Student: The target is a B3 domain-containing protein from Prunus, possibly just one domain of it: MDSALPENIKEVIHNFDGSDGAFVDRLSLTSDGHIQMPGKRLDADILHPEEKETLNAKHKMVVWFFGRGPEPEEEYLQMLNLVKYDNGTYSFEQGWDKVVKRSKLKNGDTIDLWSFVEKIDEENKKKNGPSFHRYFIMAKERPLRMCKWCHCTECSIF

The starting design is an 84-residue minibinder: GIKKKVVLFFALSITDELKDDKKYGRKMRKLLKQVKKAKTDKQLVSIMKQIIKVLKDHDAQYGEASGLQTRMIIAFLRNLIASA

Where do they meet?

Tutor: Binder helix 1 lies against the target's N15 and F16 and the strand from E75 to M79. Binder helix 4 covers the target's V62 and W64 and reaches toward E118 and N124. Every structure and outcome here is computed by a model that predicts and judges the interface, with nothing measured in a lab.

Student: The first mutant pairs Q69P with M72F. What do those binder residues touch, and how does it fare?

Tutor: Loop residue Q69 rests on the target's V62 and M79, and M72, in helix 4, on V62, V63, W64 and H133. The pair comes out ahead in the prediction and becomes the running best. Proline touches target V62, and phenylalanine touches V62 and P130. A stiffer loop or a broader nonpolar surface may help, but neither swap can be credited alone.

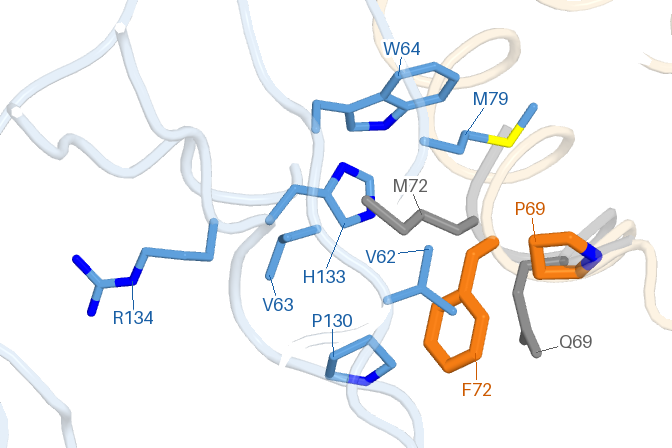
Q69P and M72F near target V62, M79, P130 and H133, with old side chains gray, new ones orange and target residues blue. Throughout, dashed lines are the polar contacts of just the one model drawn; the description keeps to bonds found in a majority of the models.

Student: Building on that, what about R78L in helix 4?

Tutor: R78 sits near a like charge, the target's K126. The mutant comes out level in the prediction, so arginine stays. Leucine lies against target N124 and hydrogen-bonds to it through the binder backbone, but neither that nor removing the charge seems to count for much.

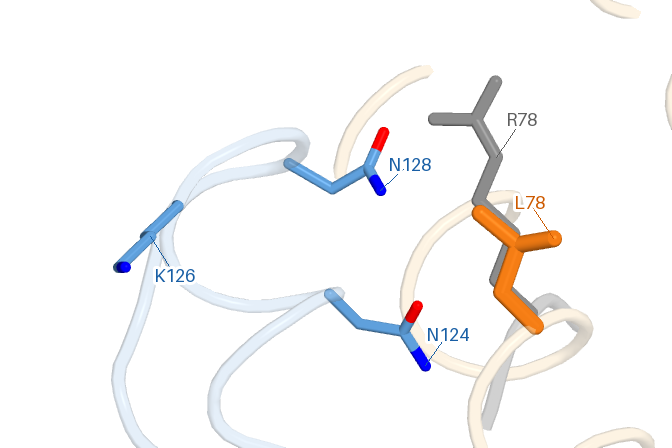
R78L beside target N124, K126 and N128.

Student: And K5F, in helix 1?

Tutor: K5 forms a salt bridge with the target's E75. The prediction puts this swap behind the running best. The ring touches target N15 instead, probably a poor exchange for a pair of opposite charges.

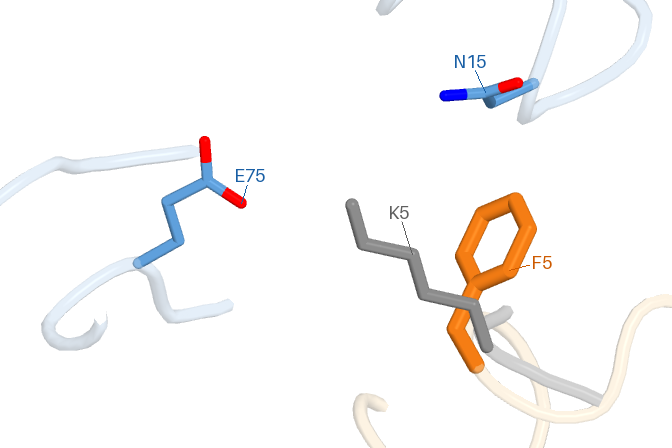
K5F with target N15 and E75.

Student: What happens with F9S and F76L together?

Tutor: F9, in helix 1, nestles among the target's F66, E75, Y76 and L77, while F76, in helix 4, meets H133 and Y135. This mutant falls far behind. The model cannot place it reliably, so there are no new contacts to read. Losing the broad nonpolar surface of F9 is a plausible cause, though the two swaps are not separated.

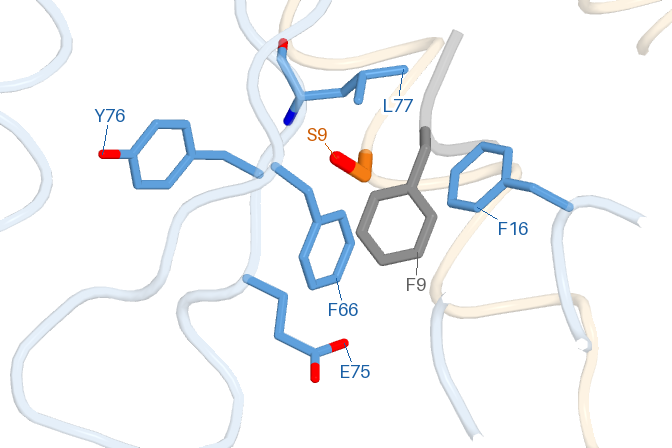
F9S among target F16, F66, E75, Y76 and L77.

Student: How does S13L do?

Tutor: S13, in helix 1, hydrogen-bonds to the backbone of target L77. Leucine comes out behind in the prediction, with no dependable placement of the binder. It has no hydroxyl to offer, which suggests that a small polar side chain suits this spot against the target's strand.

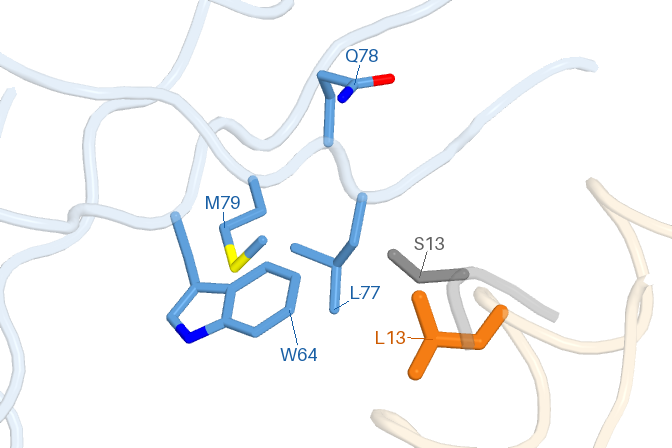
S13L near target W64, L77, Q78 and M79.

Student: What about reversing a charge with R71D?

Tutor: R71, in helix 4, has no lasting contact with the target. The mutant comes out ahead, and D71 joins the running best. Aspartate makes a salt bridge with target K126, and binder F72 gains contact with target V63 and M79. The likely benefit is having an opposite charge beside that lysine.

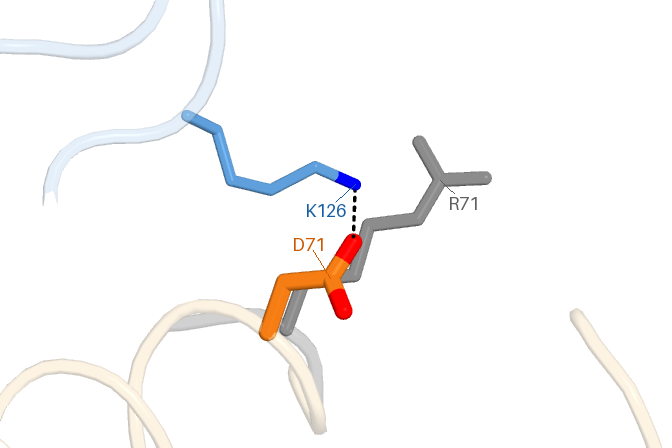
R71D with target K126.

Student: Back in helix 1, what does V6F do?

Tutor: V6 sits against the target's N15 and F16. Phenylalanine lands far behind in the prediction. It touches the same residues, but binder F9, P69 and F76 lose contact with target Y76, M79 and Y135, respectively. The ring may be too large for the space, shifting the whole binder.

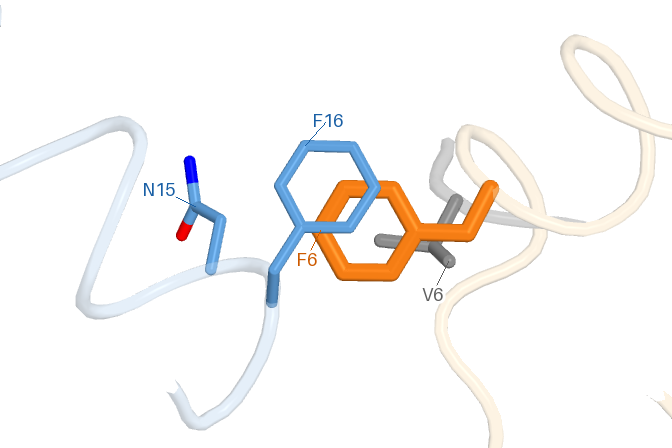
V6F against target N15 and F16.

Student: And V6D, at the same position?

Tutor: Again the swap replaces valine's contact with target N15 and F16. It too comes out far behind, and the model finds no convincing arrangement for the complex. Pressing a charge against the nonpolar F16, away from water, is probably costly.

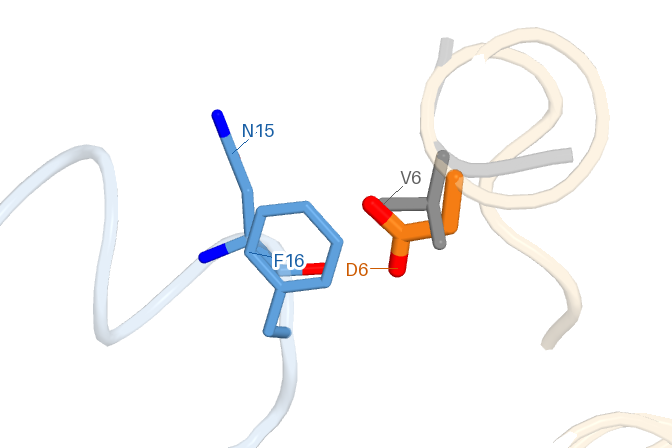
V6D beside target N15 and F16.

Student: What does the prediction make of D71Y?

Tutor: D71 holds the salt bridge to target K126. Tyrosine comes out behind, so aspartate stays. The ring still leans on K126, but the charge pair is gone, and binder F72 loses target M79. This suggests that the negative charge matters more than simply touching the lysine.

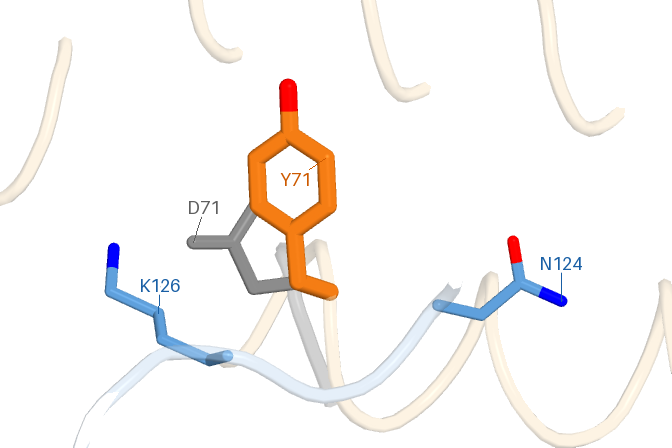
D71Y near target N124 and K126.

Student: How about F76R?

Tutor: In the running best, F76 touches the target's W64, E118, H133 and Y135. Arginine comes out far ahead in the prediction and is carried forward. It forms a salt bridge with target E118 and hydrogen-bonds to Y135 and the backbone of F16. Binder N79 also gains a hydrogen bond to target E118, although binder F72 loses some packing. Despite its aromatic residues, this patch seems to prefer a side chain that can satisfy its polar groups.

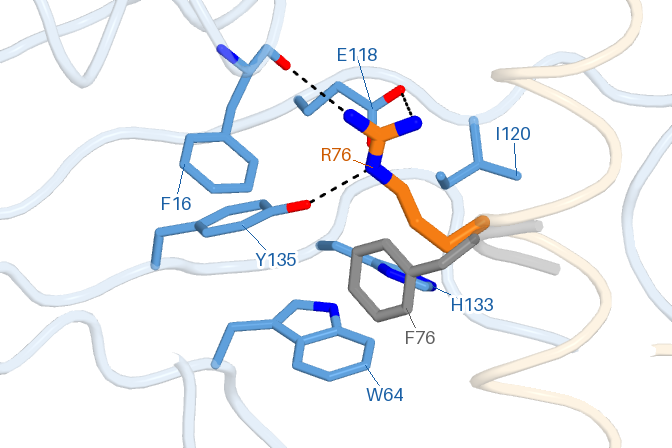
F76R among target F16, W64, E118, H133 and Y135.

Student: What if F72V and I73V are made together in helix 4?

Tutor: F72 now covers the target's V62, W64 and H133, and I73 touches M79. The double mutant drops far behind the new running best. Of those partners, V72 keeps only H133, while V73 moves onto W64. The shorter side chains probably leave this largely nonpolar surface poorly covered, though the share of each swap is unknown.

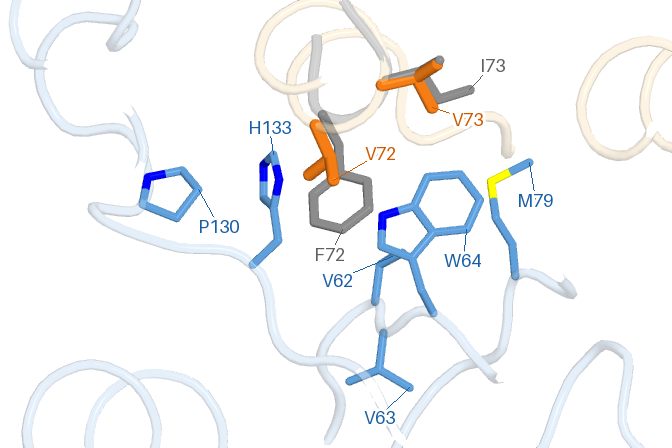
F72V and I73V over target V62, W64, M79 and H133.

Student: And A75L, on the same helix?

Tutor: A75 rests against target K125. In the prediction, leucine comes out behind. It reaches target I120 and N124, but binder D71 stops packing against target K126, and binder R78 against N124. The extra bulk may disturb how its neighbors meet this stretch of the target.

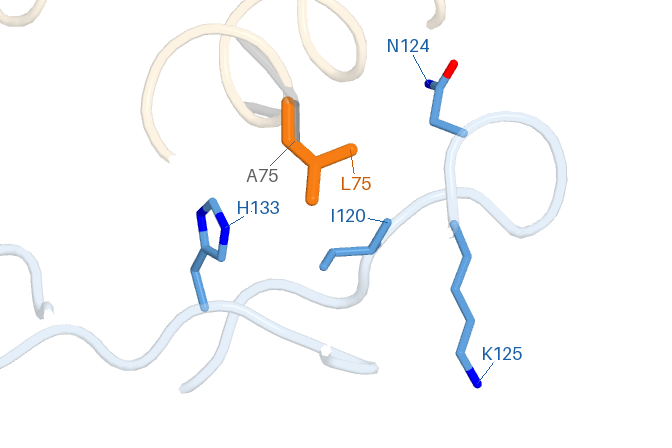
A75L near target I120, N124, K125 and H133.

Student: What does E17W change?

Tutor: E17, in helix 1, hydrogen-bonds to the target's Q78, touches M79 and forms a salt bridge with K98. The mutant ends up behind the running best. Tryptophan retains only the M79 contact, and its larger surface apparently cannot repay the lost polar interactions.

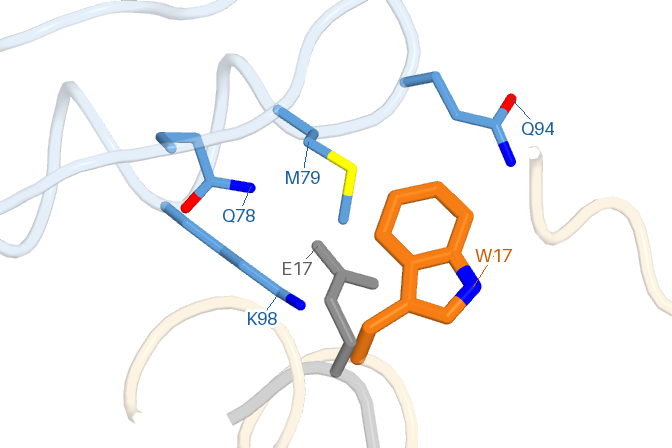
E17W with target Q78, M79, Q94 and K98.

Student: How does K3Y compare?

Tutor: K3, in the loop before helix 1, touches target N15 and hydrogen-bonds to the backbone of H14. The prediction is essentially unchanged, and lysine is kept. Tyrosine makes no persistent contact with the target, so the lysine's interactions probably contribute little.

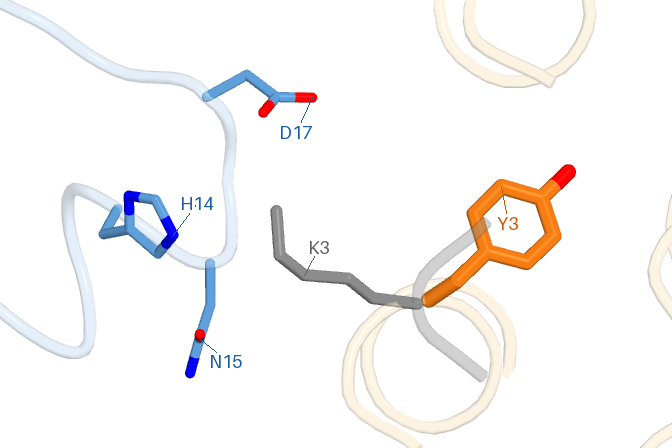
K3Y near target H14, N15 and D17.

Student: What about S13I combined with A75Y?

Tutor: S13 has its hydrogen bond to the backbone of target L77, and A75 its contact with target K125. Together the swaps come out far behind. Isoleucine touches target W64 and L77 without that bond, and tyrosine meets D121 and N124. Binder E17 loses target Q78 and M79, and binder P69 loses V62. Leucine alone falls behind at each position, so added bulk may hurt at both.

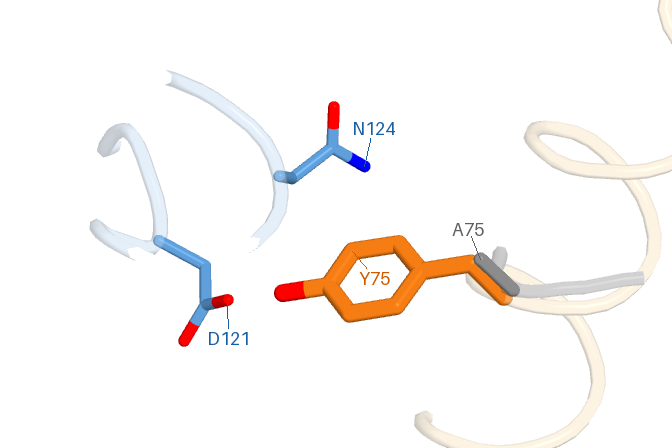
A75Y near target D121 and N124, with the old binder overlaid on the new pose.

Student: What happens with V6S?

Tutor: Valine still lies against target N15 and F16. Serine comes out about even in the prediction, and the running best keeps valine. The serine holds on to the F16 contact. Taken with phenylalanine and aspartate, this suggests that being small and uncharged matters more here than being nonpolar.

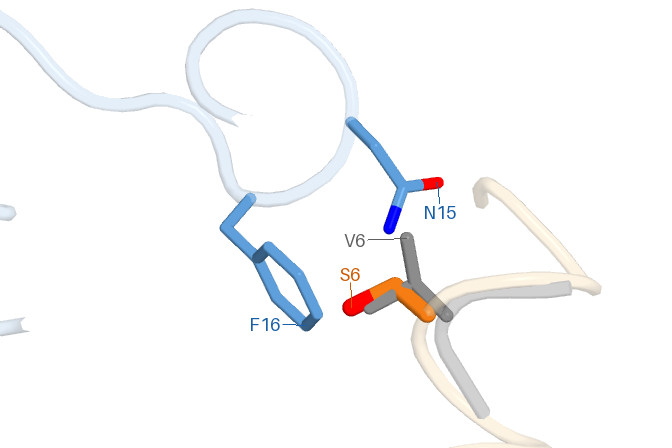
V6S with target N15 and F16.

Student: And R78N?

Tutor: R78 now leans on target N124. The mutant is neither ahead nor behind, so the swap is not kept. Asparagine preserves that contact and adds a hydrogen bond to the N124 backbone. Since leucine also makes no clear difference, the position appears tolerant.

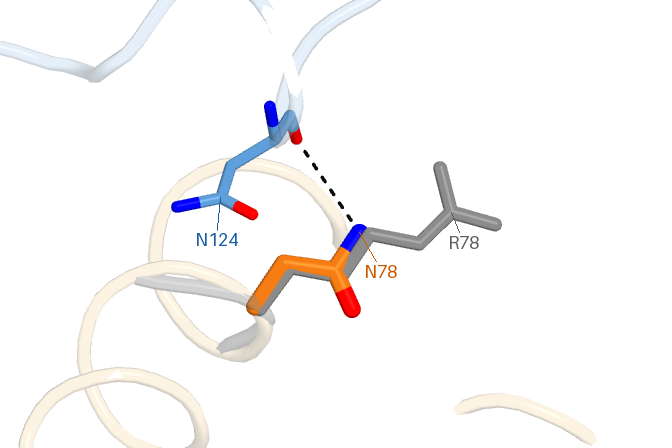
R78N beside target N124.

Student: Which design ranks best overall?

Tutor: The one carrying Q69P, R71D, M72F and F76R, which comes out far ahead of the start, with a confidently predicted interface: GIKKKVVLFFALSITDELKDDKKYGRKMRKLLKQVKKAKTDKQLVSIMKQIIKVLKDHDAQYGEASGLPTDFIIARLRNLIASA

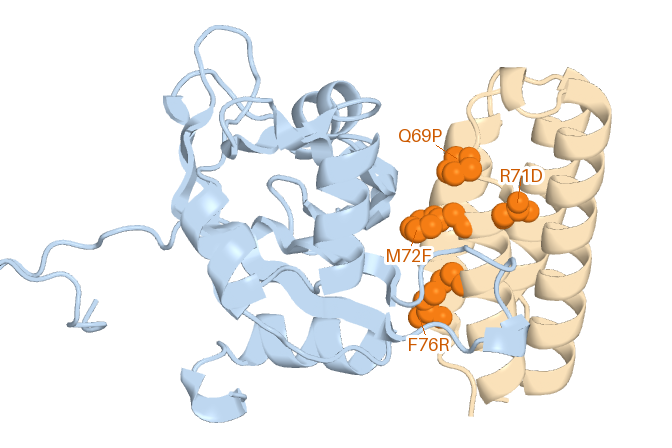
The whole final complex, with the target pale blue, the binder pale orange and the side chains that differ from the start as orange spheres.

Student: So what does this target want from a binder?

Tutor: The predictions favor nonpolar packing supported by well-matched polar groups. On binder helix 1, F9 and F10 cover the target's F16, W64, F66 and L77, though the evidence for F9 comes from a double mutant and F10 is never varied. Binder position 6 does best small and uncharged, and position 13 as a serine bonded to the target backbone. Binder K5 and E17 supply opposite charges for target E75 and K98.

On helix 4, the clearest preference is for arginine at 76, facing target E118 and Y135, along with an acid at 71 for target K126. Binder P69 and F72 are favored as a pair, and F72 with I73 does far better than two valines over target V62, W64 and M79. Binder positions 3 and 78 tolerate the swaps tried. The predictions argue against bulk at binder positions 6, 13 and 75, a negative charge at 6, shrinking the large nonpolar side chains, and trading salt bridges for aromatic rings.